# Tuning a nanobody against a phosphoesterase

The target is a phosphoesterase, or possibly one domain of it. Its site consists mainly of strands and neighbouring loops, with exposed backbone, nonpolar patches and several glutamates.

Target sequence: MLIGIMSDTHDNLPAIRKAVEFFNERNVDLVIHAGDYVAPFVARELKKLKAPLKGVFGNNDGERKGLYEALGIYDELIELEADGMKIAVTHGTNEVLVKALAHSRLYDVVVVGHTHRYEIQEVGRTVLVNPGEVCGYVTGVKSVALLDTRKREVQIINIDNGELLGAMSL

Starting nanobody: EVQLVESGGGLVQPGRSLTLSCAASGFTVSDYYMGWYRQAPGKQRELVAAINRRGPIYADSVKGRFTISRDNAKNSIYLQMNSLRPEDTALYYCARGVVSVDDSKIVWGQGTQVTVSS

A model of the two together, with the target as the first chain:
């Protein structure tokens, strides 16, 4: 399964469109959004995804009823399993929760956002993945991640030019 | 003092091979995420290949053609580059790093030039 991972889109419709086009071109099987959409109107672009979207709320997501109605987002933590890989997703507002998930030994991958800074970090057997920000407002770098659960690889990709920013074998 | 010294660059014809070397001092390469990056003129620096305890990883553009390896006895990493193409022309850097947008903790070498031309 090829999973697209995005976060911190912050109403940047042009950047969201680029991320959607990137994931559709790569034929991802699933997209995860780790929170901070922010307004429900971003669904206009996110619904253009060919793959299903799953996600969590972030700390800036105040229009939660609207996000639920438009995108089906309803939780601050979700779990999934693909090809034997156990994945947790949370925005990362609560650093204690992130540390607990990463050290629990329950997950192969924990996906976070919040900081806007892409990062792949090993925490024992768990890999903590932050795809960075789609919006680009904090770092100037617009990025997403690709997680290949069969090849057990994760990549961080610049969505403006398609270049590999970082990668790790899982 | 932490240092990374690259070597092995040069001018080669398309379809040929080169091996880049990176000798490390001041730390043990097997303890760190190590990588090869490249920067073509007018472009941003991009990851080509990396290696940690879990194994190697490659950019899609080089997968199947390039191989990263580590020699712990020589405290070095290598990049075997086969089937070289003109678009592989770049300055190649060895790095001790992290995967993060914050590059302040990345240690860079000075780079070695690879030019692929007829």
């Amino acid at each position: 399964m090829l999973i697209g991972i995005m976060s911190d889109t912050h109403d940047n419709l042009p950047a969201i469109r680029k991320a959607v086009e990137f994931f559709n071109e790569r034929n991802v099987d699933l997209v995860i959004h780790a929170g901070d959409y922010v307004a429900p109107f971003v669904a206009r672009e996110l619904k253009k995804l060919k793959a299903p979207l799953k996600g969590v709320f972030g700390n800036n997501d105040g229009e939660r009823k609207g996000l639920y109605e438009a995108l089906g987002i309803y939780d601050e933590l979700i779990e999934l399993e693909a090809d034997g890989m156990k994945i947790a997703v949370t925005h990362g507002t609560n650093e204690v929760l992130v540390k607990a998930l990463a050290h629990s030994r329950l997950y192969d991958v924990v996906v976070v956002g919040h900081t806007h800074r892409y990062e792949i970090q090993e925490v024992g057997r768990t890999v903590l993945v932050n795809p960075g920000e789609v919006c680009g407002y904090v770092t100037g770098v617009k990025s997403v991640a690709l997680l290949d659960t069969r090849k057990r690889e994760v990549q961080i990709i610049n969505i403006d030019n398609g270049e590999l920013l970082g990668a790790m074998s899982l | 003092e932490v240092q990374l010294v690259e070597s092995g660059g040069g001018l080669v014809q398309p379809g040929r091979s080169l091996t880049l070397s990176c000798a490390a001092s001041g730390f043990t390469v097997s303890d760190y995420y190590m990588g090869w990056y490249r920067q073509a003129p007018g472009k941003q620096r991009e990851l080509v290949a990396a290696i940690n305890r879990r194994g190697p990883i490659y950019a899609d553009s080089v997968k199947g053609r390039f191989t990263i390896s580590r020699d712990n006895a020589k405290n070095s990493i290598y990049l075997q580059m086969n089937s070289l193409r003109p678009e592989d022309t770049a300055l190649y850097y060895c790095a001790r790093g992290v995967v993060s947008v914050d590059d302040s903790k990345i240690v860079w070498g000075q780079g070695t030039q690879v030019t692929v031309s007829s």

All structures and binding outcomes here are computed predictions, and none comes from an experiment.

Numbering is sequential along each chain, with no antibody scheme. Residues named here from 116 upward are the target's, and lower numbers are the binder's. Each variant is built on and compared with the reference, the best design so far, initially the starting nanobody.

## 1. Y33R + V101Q

Does Y33R + V101Q enhance affinity over the reference? No, predicted affinity is diminished. In CDR1, R33 keeps tyrosine's hydrogen bond to the target's A167 backbone but loses its packing against M168. In CDR3, Q101 adds hydrogen bonds to T139 and the Y118 backbone. Elsewhere, the binder's R54 loses its salt bridge to E122. The losses seem to outweigh the gains, though neither mutation is isolated.

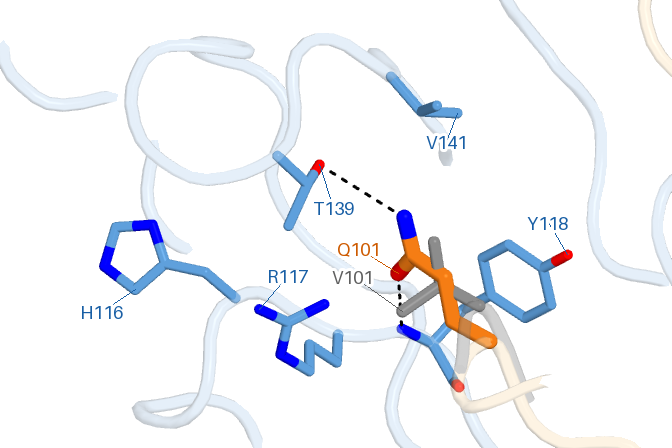
V101Q, with the old side chain gray, the new one orange, and target residues including R117, Y118 and T139 blue. The close-ups each come from a single predicted structure, whose polar contacts are dashed; some don't hold up in repeat predictions, and the text doesn't count them.

## 2. N52D

Is N52D bad news for binding? No, the prediction is neither good nor bad. This CDR2 residue gives up its hydrogen bond to target E122 and only grazes M168 and S169. The binder's R54 and K63 lose salt bridges while K105 gains one with E119, perhaps compensating.

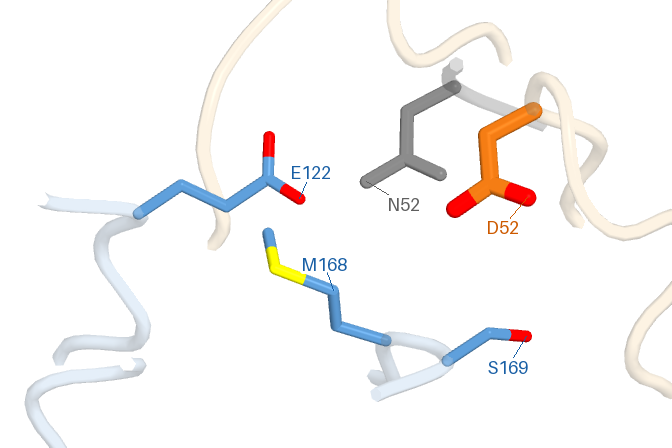
N52D beside target E122, M168 and S169.

## 3. R53K + V99L

Does R53K + V99L retain, exceed or fall short of the reference's binding? It falls far short in the prediction. In the reference, R53 pairs with target E122, while V99 nestles against Y118, I120 and G166 and bonds backbone to backbone with I120. The variant cannot be placed reliably, so either conservative change could be responsible.

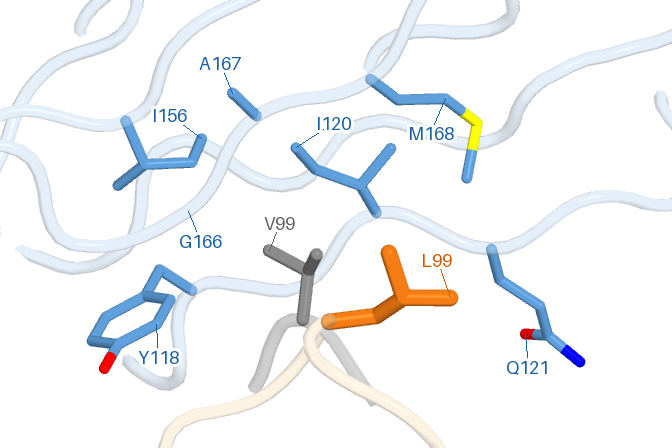
V99L among target Y118, I120 and G166.

## 4. R54Y + S100I

Where does R54Y + S100I land relative to the reference? Far below it in predicted binding, with no dependable bound structure. Tyrosine cannot reproduce R54's salt bridge to target E122, whereas S100 only brushes Y118 and E119. That makes the lost arginine the likelier cause, though unproven.

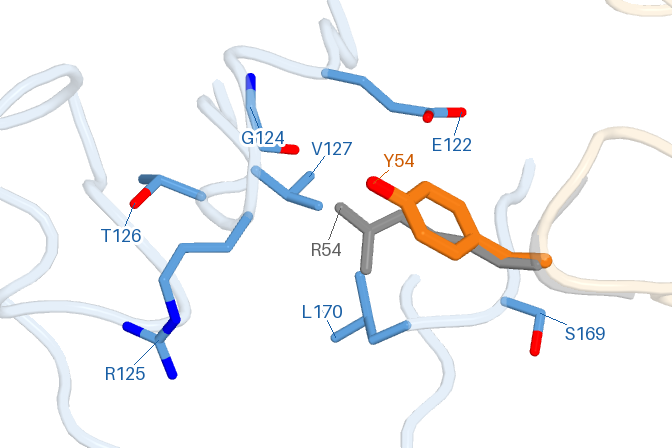
R54Y overlaid on the earlier design's pose, near target E122, G124, S169 and L170.

## 5. R54Y + S100M

In what direction, if any, does R54Y + S100M move binding? Sharply downward in the prediction, again with uncertain placement. Suspicion stays on removing the positive charge beside target E122, but both R54Y variants also put a larger, nonpolar residue at position 100.

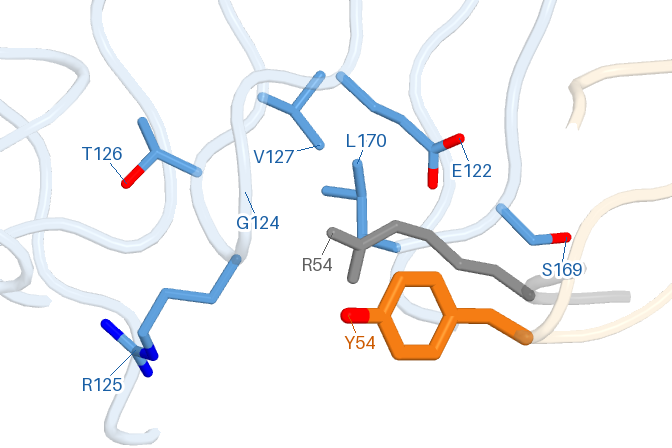
R54Y near target E122, G124, S169 and L170.

## 6. I57K

Is the target bound less tightly after I57K? Yes, predicted binding is far weaker, and no trustworthy arrangement emerges. I57 in CDR2 rests against target E153, A167 and M168. Despite the nearby glutamate, this patch seems to favor nonpolar packing over a flexible, charged side chain.

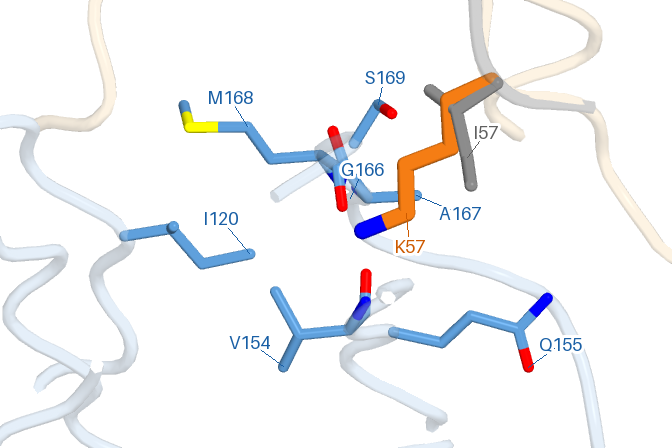
I57K overlaid on the earlier design's pose, near target Q155, A167 and M168.

## 7. I57Y

Does I57Y show enhanced affinity over the reference? No, predicted affinity is comparable. Tyrosine still lies against target E153 and A167, trading the M168 contact for a hydrogen bond to Q155. Framework residue L47 loses its hold on L164, so gains and losses may cancel.

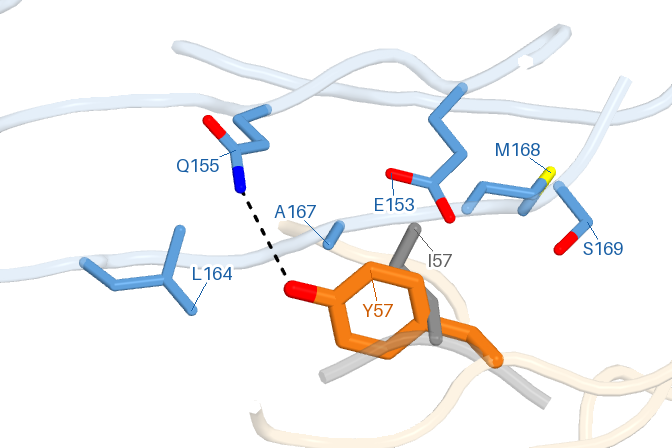
I57Y beside target E153, Q155 and A167.

## 8. V101L

Is V101L bad news for the binder? No, modelled binding is about the same. Leucine preserves the packing against target R117 and Y118 and the backbone bond to Y118. It also reaches T139, where extra nonpolar contact apparently adds little.

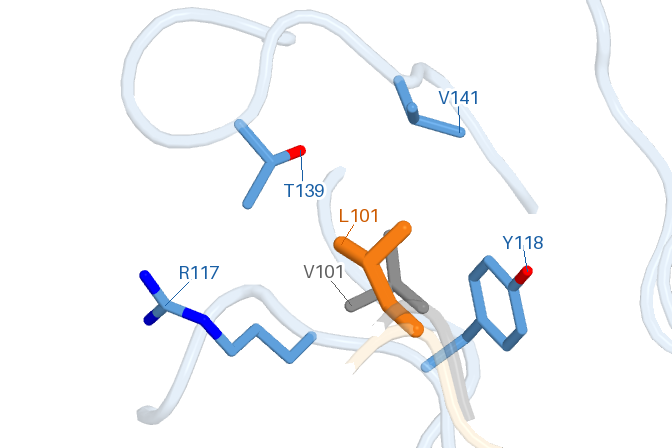
V101L beside target R117, Y118 and T139.

## 9. V99Y

Does V99Y retain, exceed or fall short of the reference's binding? It is predicted to fall far short, with no reliable binding geometry. Valine fits among target Y118, I120 and G166, where a bulky ring may disrupt the backbone pairing with I120.

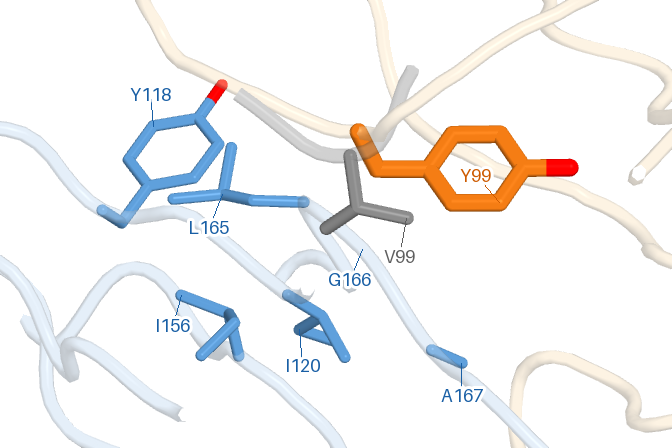
V99Y among target Y118, I120 and G166.

## 10. P56I

Where does P56I land relative to the reference? On par in predicted binding, so it is not kept. Proline and isoleucine alike only skim target S169, suggesting that this CDR2 position is peripheral.

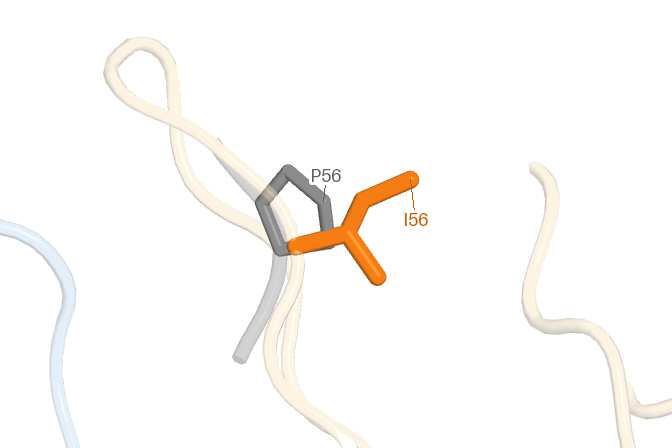
P56I, with no target residue close enough to be drawn.

## 11. P56I + V101Q

In what direction, if any, does P56I + V101Q move binding? Upward in the prediction, and this variant becomes the reference. I56 remains peripheral. Q101 keeps valine's contacts and adds hydrogen bonds to target T139 and the Y118 backbone. Meanwhile, N52 switches from E122 to the S169 backbone, and R53 loses its salt bridge. Since P56I alone is neutral, glutamine's amide probably supplies the gain, at least alongside I56.

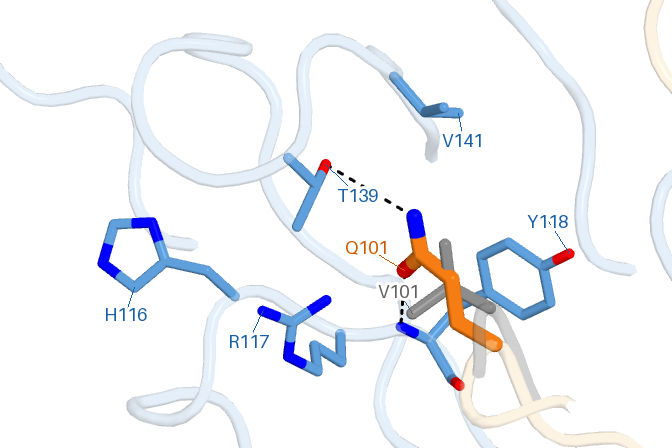
V101Q beside target R117, Y118 and T139.

## 12. I57T

Is the target bound less tightly after I57T? Yes, less tightly, as modelled. Threonine forms hydrogen bonds to target E153 and S169 but gives up packing against M168 and S169. Polar bonds apparently cannot replace isoleucine's nonpolar bulk.

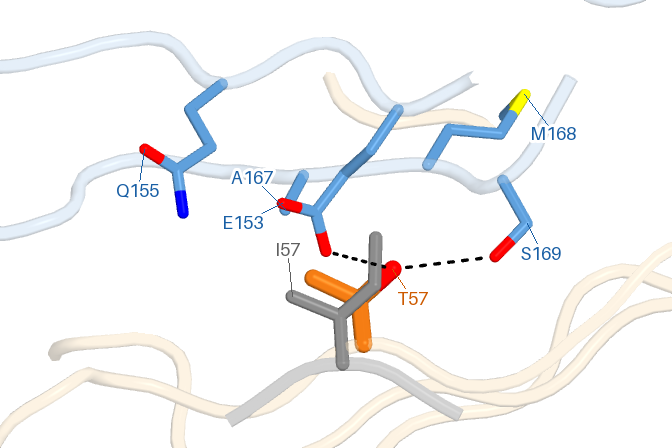
I57T beside target E153, M168 and S169.

## 13. N52L + V99S

Does N52L + V99S enhance affinity over the reference? No, predicted affinity is greatly diminished, and the binder's placement is uncertain. Leucine lacks asparagine's polar group for bonding to target S169, and serine offers Y118 and I120 less nonpolar surface than valine. Either loss could matter.

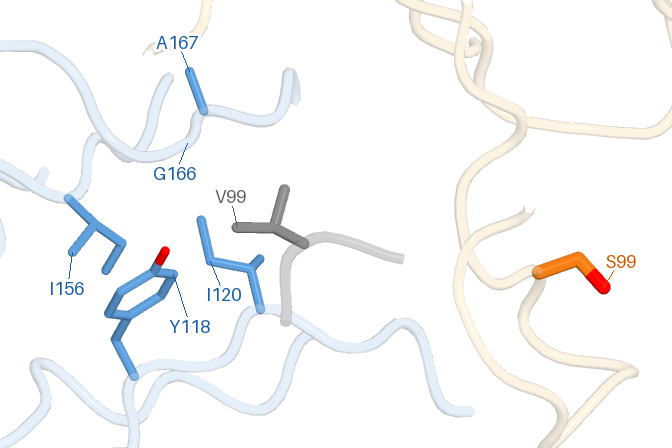
V99S overlaid on the earlier design's pose, near target Y118, I120 and G166.

## 14. N52D

Is N52D bad news for the current reference? No, it is good news for predicted binding and is carried forward. Aspartate loses the bond to the target's S169 backbone and sits near like-charged E122, which hardly explains a gain. However, R53 regains its salt bridge with E122, which may help. The same mutation is neutral in the starting design, so context matters.

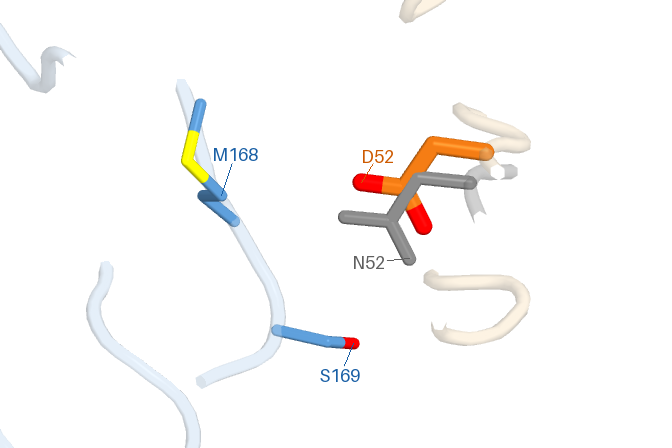
N52D beside target M168 and S169.

## 15. D52L

Does D52L retain, exceed or fall short of the reference's binding? Its computed binding falls far short. Leucine removes the like-charge pairing and settles against target M168 and S169, but R54 loses its E122 salt bridge and L170 contact. A polar residue at 52 may help position that arginine.

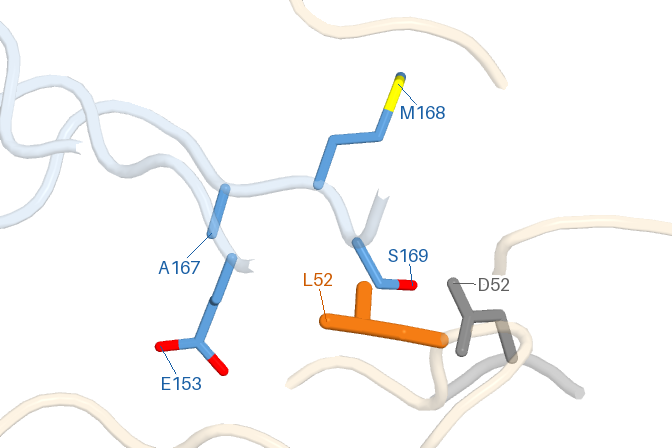
D52L near target A167, M168 and S169, with the old binder overlaid on the new pose.

## 16. Y33N

Where does Y33N land relative to the reference? Above it in predicted binding, making it the new reference. Asparagine surrenders tyrosine's bond to the target's A167 backbone and only grazes E122 and M168. Yet D52 now bonds to the S169 backbone and V99 reaches A167, so the smaller residue may let its neighbours seat better.

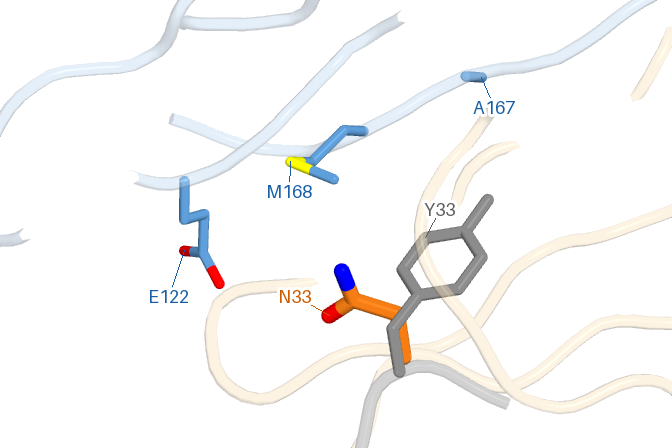
Y33N near target E122, A167 and M168.

## 17. N33G + I57N

In what direction, if any, does N33G + I57N move binding? Steeply downward in the prediction. G33 makes no lasting target contact. N57 keeps A167 and bonds to S169 but loses packing against E153 and M168. This echoes I57T, although glycine's flexibility may also contribute.

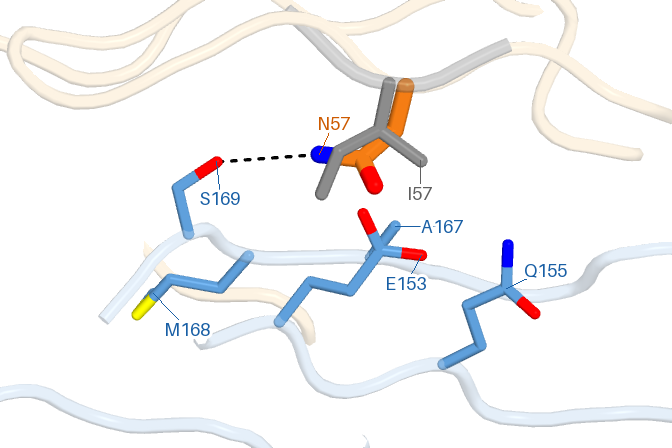
I57N beside target E153, A167, M168 and S169.

## 18. N33Y + Q101I

Is the target bound less tightly after N33Y + Q101I? Yes, far less tightly, as predicted. Y33 recovers its contacts with target A167 and M168, while D52 loses its S169 bond. I101 reaches V141 but forfeits glutamine's side-chain bonds to T139 and the Y118 backbone. Both mutations remove previously favored residues, so both may contribute.

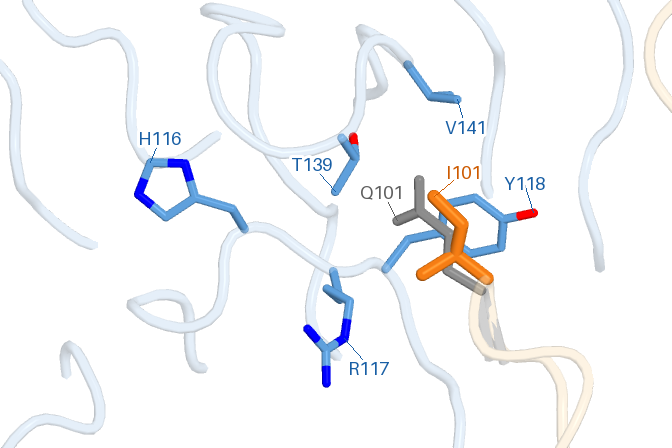
Q101I beside target Y118, T139 and V141.

## What this target wants

The best design is variant 16, carrying Y33N + N52D + P56I + V101Q. Its interface is confidently modelled, and its predicted binding is far better than the starting nanobody's.

Final sequence: EVQLVESGGGLVQPGRSLTLSCAASGFTVSDYNMGWYRQAPGKQRELVAAIDRRGIIYADSVKGRFTISRDNAKNSIYLQMNSLRPEDTALYYCARGVVSQDDSKIVWGQGTQVTVSS

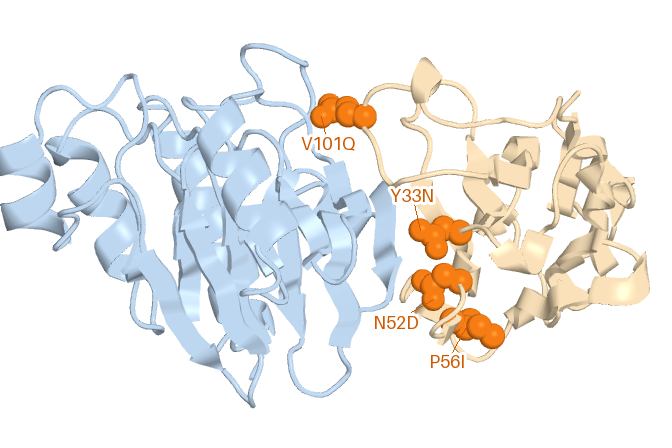
The final complex, with the target pale blue, the binder pale orange and side chains that differ from the start as orange spheres.

In CDR3, the predictions favor backbone pairing with target Y118 and I120, with a compact valine at 99 and a hydrogen-bonding glutamine at 101. In CDR2, they favor aspartate at 52 by the S169 backbone, arginine at 54 facing E122, and bulky, uncharged packing at 57. In CDR1, asparagine is preferred to tyrosine at 33. Framework residues L47 and A59 cover target L164, while the binder's K43 and K105 form salt bridges with E163 and E119, respectively.

The predictions disfavor leucine at 52, lysine or small polar residues at 57, and tyrosine at 99. Every variant replacing R54 or V99 fares far worse, although most of those also carry a second mutation.